# Designing a minibinder for an Hpt domain-containing protein

The target is an Hpt domain-containing protein from Chitinophagaceae.

Target sequence: MKNLNTHTPPFIVAPARELYDLSMLEEMDDAEYLHEMLAILLREAPKDLKEMKEALLVGNIDLVCQKAHKLKSSAGIIQAEKLVTIVDDIEVMGKNGATFNQLLCFIDNAALEYSCIEKALKIHLPELK

Starting binder: QRSFLREAERALEELFFRRVRAFRVKRNNGGKLSRRAAQSFFEFFFRNFDQLSAEFGVSEDEAESRFESALESE

Backbone model:
Amino acid sequence: MKNLNTHTPPFIVAPARELYDLSMLEEMDDAEYLHEMLAILLREAPKDLKEMKEALLVGNIDLVCQKAHKLKSSAGIIQAEKLVTIVDDIEVMGKNGATFNQLLCFIDNAALEYSCIEKALKIHLPELK
Amino acid sequence: QRSFLREAERALEELFFRRVRAFRVKRNNGGKLSRRAAQSFFEFFFRNFDQLSAEFGVSEDEAESRFESALESE
Repeated sequence: MKNLNTHTPPFIVAPARELYDLSMLEEMDDAEYLHEMLAILLREAPKDLKEMKEALLVGNIDLVCQKAHKLKSSAGIIQAEKLVTIVDDIEVMGKNGATFNQLLCFIDNAALEYSCIEKALKIHLPELK
Repeated sequence: QRSFLREAERALEELFFRRVRAFRVKRNNGGKLSRRAAQSFFEFFFRNFDQLSAEFGVSEDEAESRFESALESE
């Protein structure tokens, strides 16, 4: 009997550096600039996720895609690759006629990934907000 | 309506061109900001202020072109 040793990454909370990477923001070499950009991200990303889900619930798929597109830029500046992939998939799926349940699943996954990112950011940069 | 458009332009300029100005200052002091980072910052600000962009009548492509031109003008 052969079992693949899959090691259980889903049971392990990913380290903060796997959630995001601030090296792009750090290119400015300006801590105030970095904090301003992150403050905007922390304000806007939760609104985008909330509005994305509300749009899905009323069947406004164009708005789902618009909010996914916007959130992708937020994930991009912190190089949160998992979140970038999830929201990119939402946008592509919405344009290609994915079902309500498919989109809802991905939106919920985006919200979960974002909540991990937000928590890690606030722990490592407590001056945020 | 010119007054509203001027206020929207000033707001967009303050959010984007303050970053462009910071990039120019960094370059003048011998520092470098990668094109990838500059593009990502522009996309972030533009998309997070899409209401202002829509009311201003500037497409994402046109705004991106203006941003790239502002980067090169220094």

Every structure and change in binding described here is predicted, not measured.

## The binder's first and second helices

What is the predicted binding outcome of F44W? A reduction, so the starting design remains the parent. Binder F44, on helix 2, nestles among target M37, I40, L41, S73, S74 and I77. With tryptophan, the binder cannot be placed reliably, which suggests the larger ring does not fit.

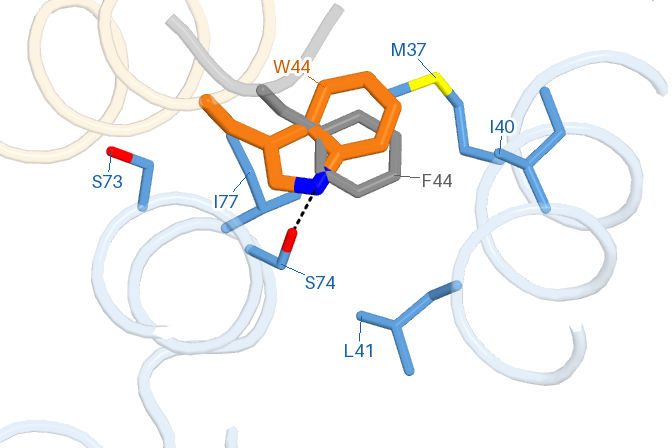
F44W beside target M37, I40 and I77, with the old side chain gray, the new one orange and target residues blue. Dashes in these pictures mark polar contacts in a single prediction; the text follows the consensus of the predictions, so the two can differ.

Does R19F make the binder stickier in the prediction? Yes, far stickier, and this variant becomes the parent. On helix 1, arginine grazes target Y33 and E36, while phenylalanine grazes M28 and Y33. Binder L12 now meets target I40, and binder L15 rests against target Y33 and hydrogen-bonds to it through its backbone. Replacing a charge with a nonpolar ring may help the helix settle.

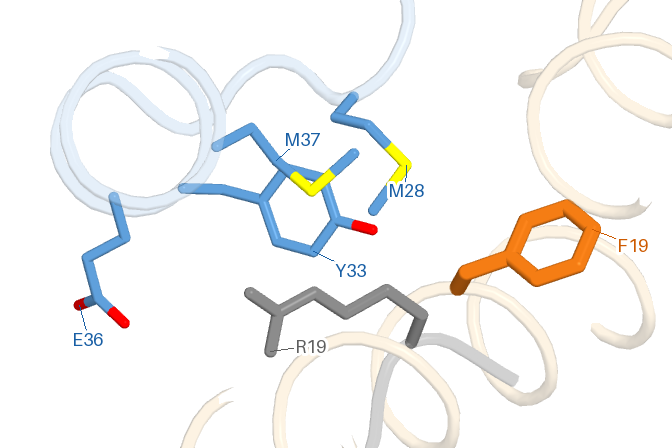
R19F beside target M28, Y33 and E36.

Can you tell whether F41W+R47E affects binding? It seems to: predicted binding weakens sharply, and the parent stays. Binder F41 occupies a hydrophobic patch of target M24, L25, M28, M37 and I77, while binder R47 hydrogen-bonds to target H69 and lies along K70 and S73. The variant has no dependable bound arrangement, and neither mutation can be blamed alone.

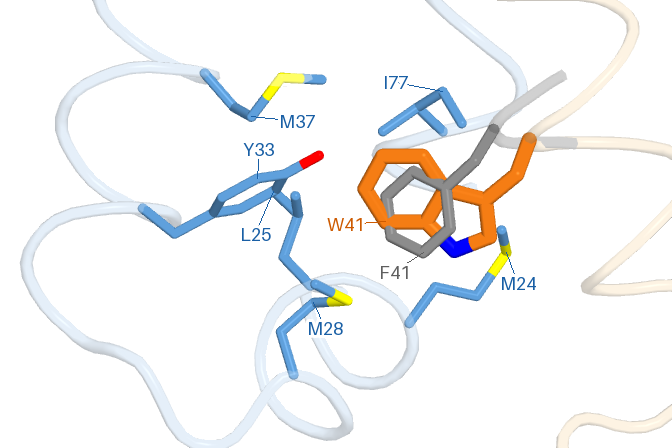
F41W among target M24, L25, M28 and M37.

Will A38I let the binder engage more strongly? Yes, that is the prediction, and the mutation is kept. Neither side chain at this helix 2 position touches the target consistently, so the contacts do not explain the gain.

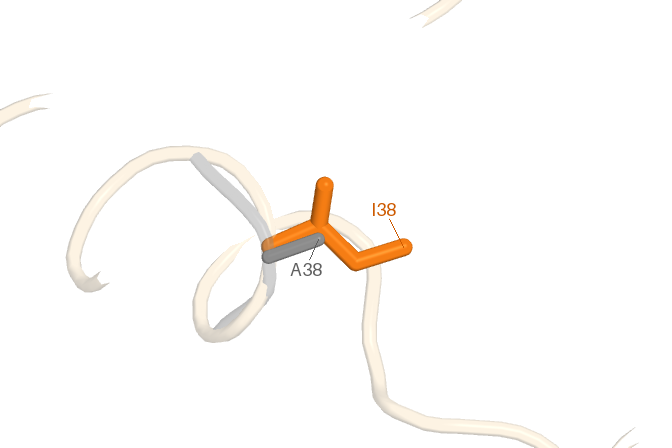
A38I, with no target residue close enough to draw.

What is the predicted outcome of F4E+E14R+A22L+F41L? An improvement, and all four carry forward. Binder R14 forms a salt bridge with target E36, which binder R18 gives up. Binder L22 reaches target D30 and Y33 as well as M28, alanine's only partner. Binder L41 merely skims the patch that phenylalanine occupied, and position 4 stays off the target. The charge reversal and longer reach are plausible contributors, but no mutation is isolated.

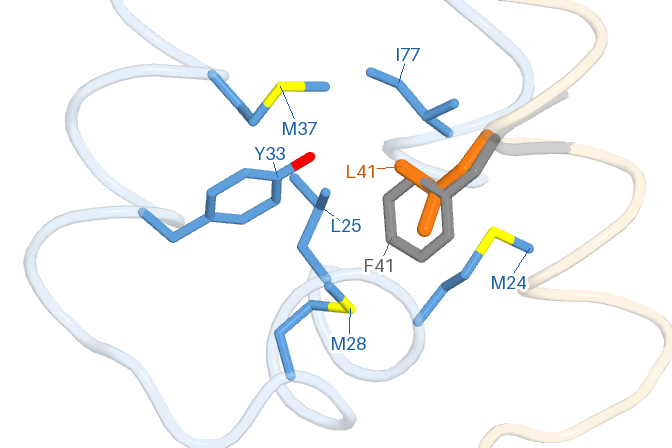
F41L among target L25, M28, M37 and I77.

## Around target H69, K70 and S73

Does F19S+L22I+K26Y+R47V make the binder stickier? No, it is predicted to be far less sticky, and the parent stays. Binder S19 trades target M28 for a hydrogen bond to Y33, while binder I22 keeps leucine's partners. Binder Y26 loses lysine's salt bridge to target D29 and hydrogen bond to the E27 backbone. Binder V47 retains only target K70. Any of these changes could contribute.

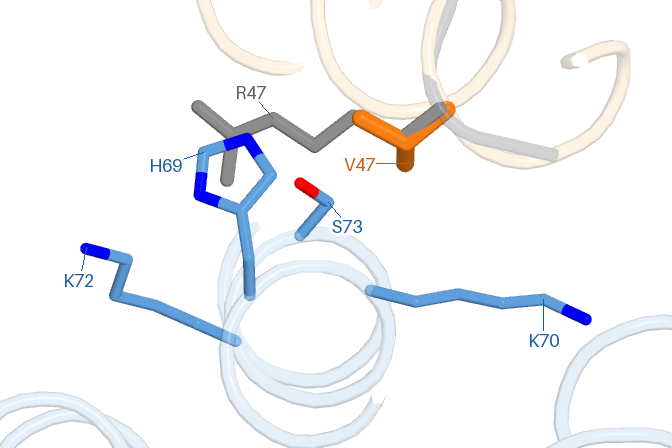
R47V beside target H69, K70 and S73.

Does N48Q affect how the binder binds? It seems to: modelled binding weakens greatly, so the mutation is dropped. Binder N48, on helix 2, touches target K70 and hydrogen-bonds to S73. Glutamine bonds to K70 instead, and binder F44 also loses target S73. The extra methylene may carry the amide past its best position.

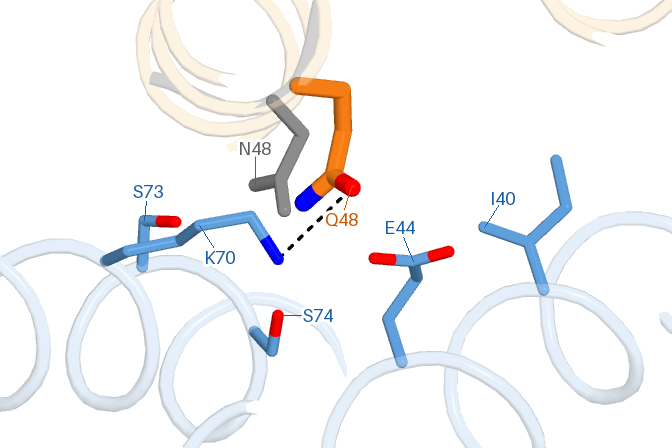
N48Q beside target K70, S73 and S74.

Will L15Q+L41A+R47D+D50R strengthen engagement? No, computed binding is much weaker, and none is kept. Binder Q15 retains target E36 but loses leucine's contacts with Y33, M37 and I40. Binder A41 only brushes target Y33 and I77. Binder D47 hydrogen-bonds to target S73 instead of H69, which binder R50 just reaches. Lost hydrophobic contact is a plausible cause, though the effects are entangled.

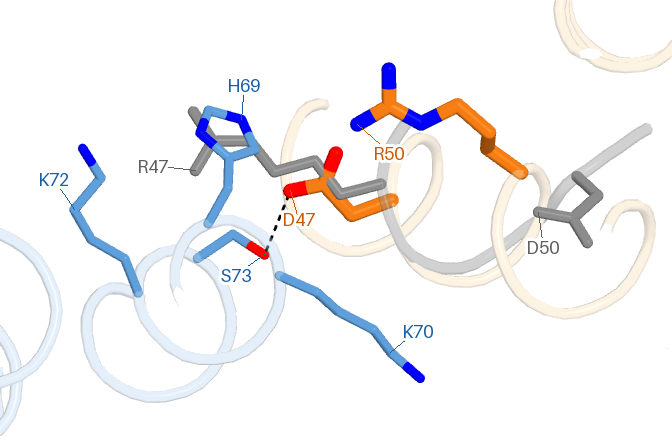
R47D+D50R near target H69, K70, K72 and S73.

What is the predicted outcome of D50R alone? A reduction, leaving the parent unchanged. Neither residue at this helix 3 position holds a target contact. Binder F44 loses target S73 and binder R47 loses its bond to the target H69 backbone, but these indirect shifts offer no clear explanation.

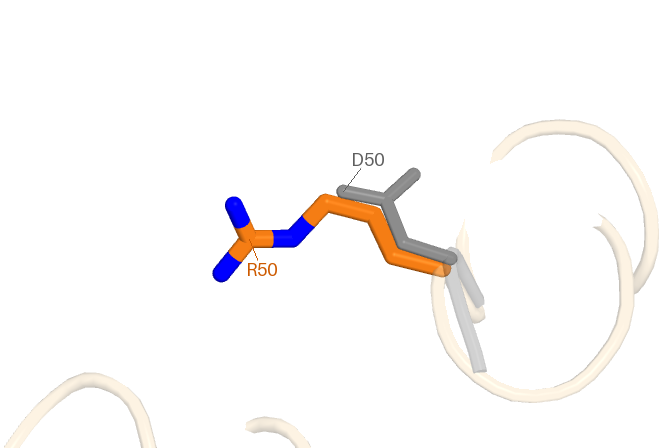
D50R, with no target residue near enough to show.

Does E60P make the binder stickier? No, it is predicted to be much less sticky, so E60 stays. This helix 4 glutamate hydrogen-bonds to target H69, whereas proline makes no lasting contact. The salt bridge from binder K26 to target D29 also disappears. Proline lacks a backbone amide hydrogen, so it may distort the helix as well.

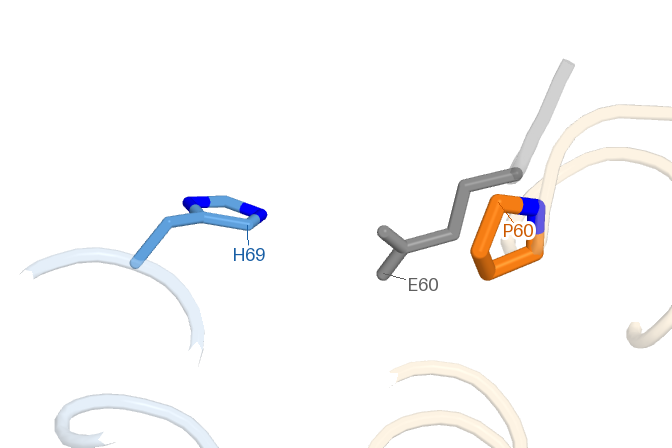
E60P beside target H69.

## The methionine patch and the polar rim

Can you tell whether L33V+S40A affects binding? It seems to: predicted binding improves, making this the parent. In the binder's loop, V33 keeps leucine's contact with target M28 but releases E27. On helix 2, A40 sits against target M24 as serine did. Binder F19, K26 and L41 gain contact with target Y33, D29 and M28, respectively. The smaller side chains may allow closer seating, though neither earns separate credit.

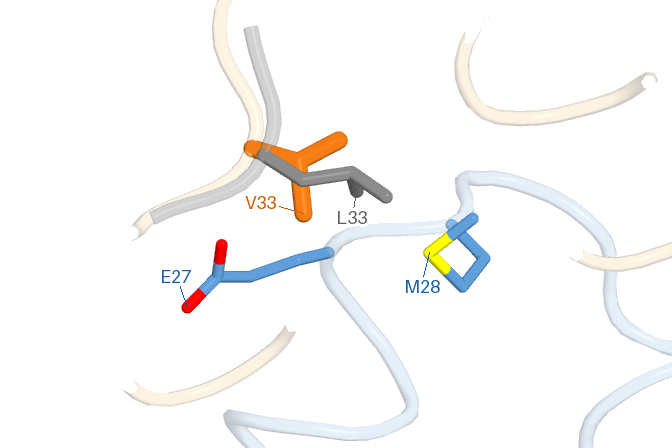
L33V beside target E27 and M28.

Will R47D let the binder engage more strongly? No, about as strongly in the prediction, so the parent keeps R47. Arginine hydrogen-bonds to target H69 but sits near the similarly charged K72. Aspartate bonds to target H69 and S73 and still touches K70, although binder F44 and N48 lose their S73 contacts. Relief from repulsion may offset those losses.

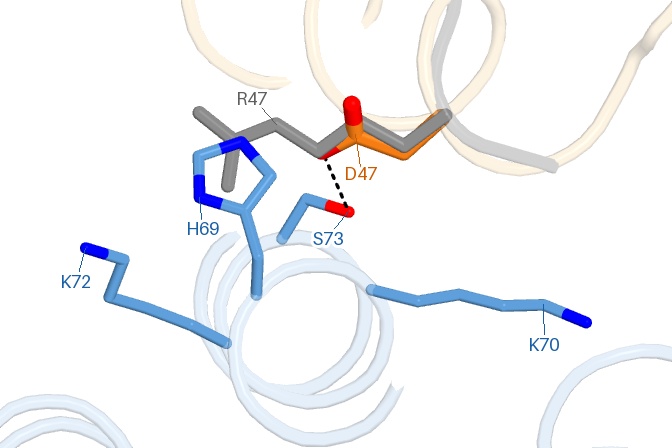
R47D beside target H69, K70, K72 and S73.

What is the predicted outcome of L41S+R47D? A large reduction, and the pair is discarded. Binder S41 loses leucine's contact with target M28 and only skims Y33 and I77. Binder D47 bonds to target S73 but not H69. Since R47D alone changes little, L41S is the likely cause, perhaps because a small polar residue covers the hydrophobic patch poorly.

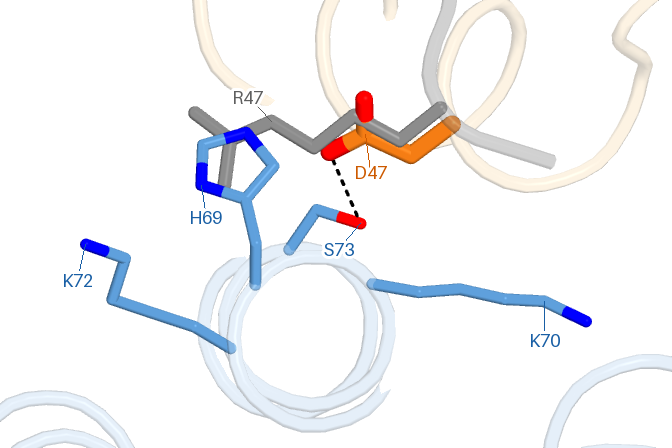
R47D, from L41S+R47D, near target H69, K70 and S73.

Does N29R+R47D make the binder stickier? No, it is modelled as about equally sticky, and the parent stays. Binder position 29, on helix 1, makes no steady contact with either side chain. Binder D47 hydrogen-bonds to target H69 and S73, as it does alone.

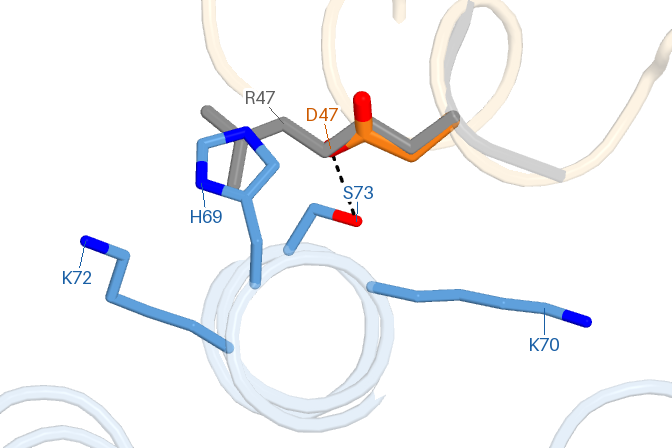
R47D, from N29R+R47D, near target H69, K72 and S73.

Does N48Q affect binding in the present parent? It seems to: predicted binding again falls sharply, so N48 stays. This time glutamine keeps touching target K70 but hydrogen-bonds to S74 instead of S73. A similar result in two parents suggests that side-chain length matters here, even when a replacement hydrogen bond forms.

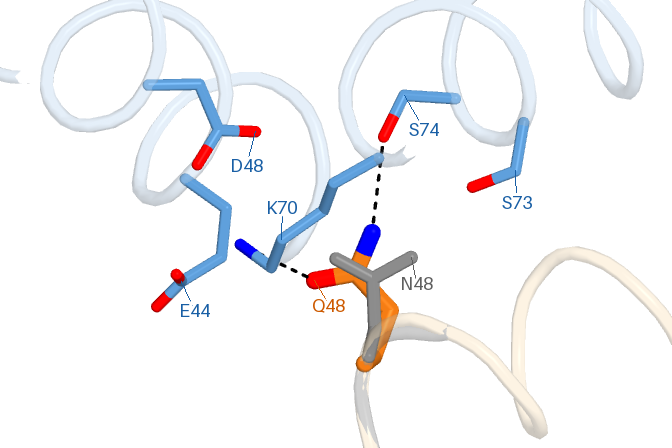
N48Q near target K70, S73 and S74.

Will F23A+R47D strengthen engagement? No, expected binding is about the same, and neither is kept. Binder position 23, on helix 1, only grazes target M28 with or without its ring, while binder D47 again bonds to target H69 and S73. The ring appears to contribute little.

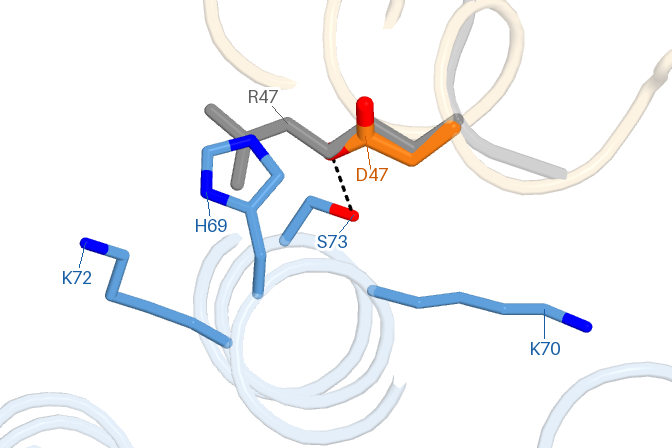
R47D, from F23A+R47D, near target H69, K70 and S73.

What is the predicted outcome of L41K? A large reduction, so the parent keeps leucine, which rests against target M28. Lysine touches target L25, M28 and Y33, hydrogen-bonds to the M24 backbone and forms a salt bridge with E27. However, binder L15 loses target Y33, and binder K26 loses its close packing against target D29. Burying a charge among hydrophobic residues probably costs more than the new bonds repay.

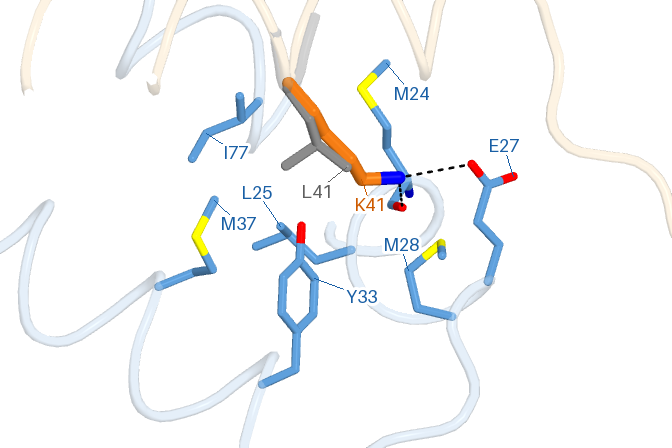
L41K among target M24, L25, E27, M28 and Y33.

Does F23Y make the binder stickier? No, it is predicted to be about equally sticky, and the parent stays. Both rings just brush target M28, and the added hydroxyl finds no target partner.

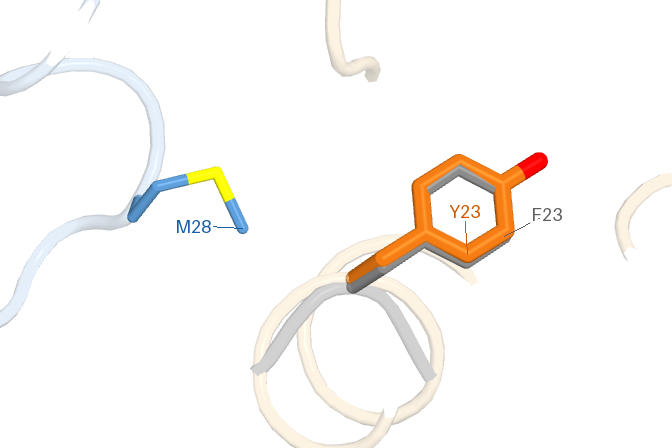
F23Y beside target M28.

## The whole interface

The best design carries F4E+E14R+R19F+A22L+L33V+A38I+S40A+F41L. It is predicted to bind far better than the starting binder, with a confidently modelled interface.

Final binder: QRSELREAERALERLFFRFVRLFRVKRNNGGKVSRRAIQALFEFFFRNFDQLSAEFGVSEDEAESRFESALESE

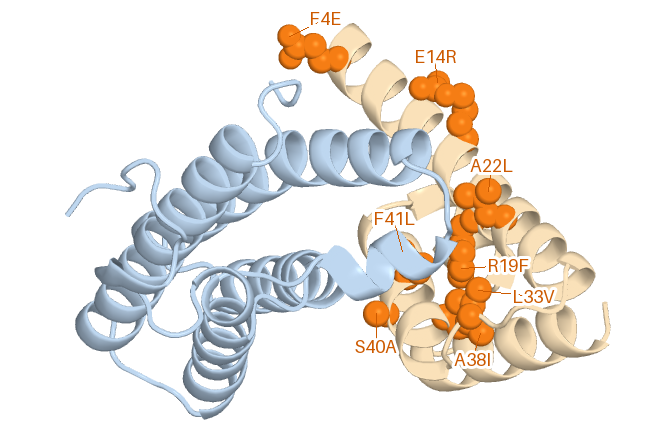
The final complex, with the target pale blue, the binder pale orange and side chains that differ from the start as orange spheres.

The predictions favor a hydrophobic face over target M24, M28, Y33, M37, I40 and I77. The binder supplies L12, L15, F19 and L22 from helix 1, V33 from the loop, and A40, L41, F44 and F45 from helix 2. Phenylalanine at 19 gives the largest predicted gain from a single mutation. Position 44 favors phenylalanine over tryptophan, and position 41 accommodates leucine or phenylalanine. Isoleucine at 38 helps without a steady target contact.

Around that face, the favored design places polar partners: binder R18 with target D30 and E32, binder K26 with target D29, binder S34 with target E27, and binder R36 with target Q79 and E81. Binder N48 offers a short amide to target S73, and binder E60 bonds to target H69. Binder position 47 accepts arginine or aspartate, and positions 23 and 29 tolerate the substitutions tried.

In the binder, the predictions argue against lysine and probably serine at 41, tryptophan at 44, glutamine at 48, arginine at 50 and proline at 60.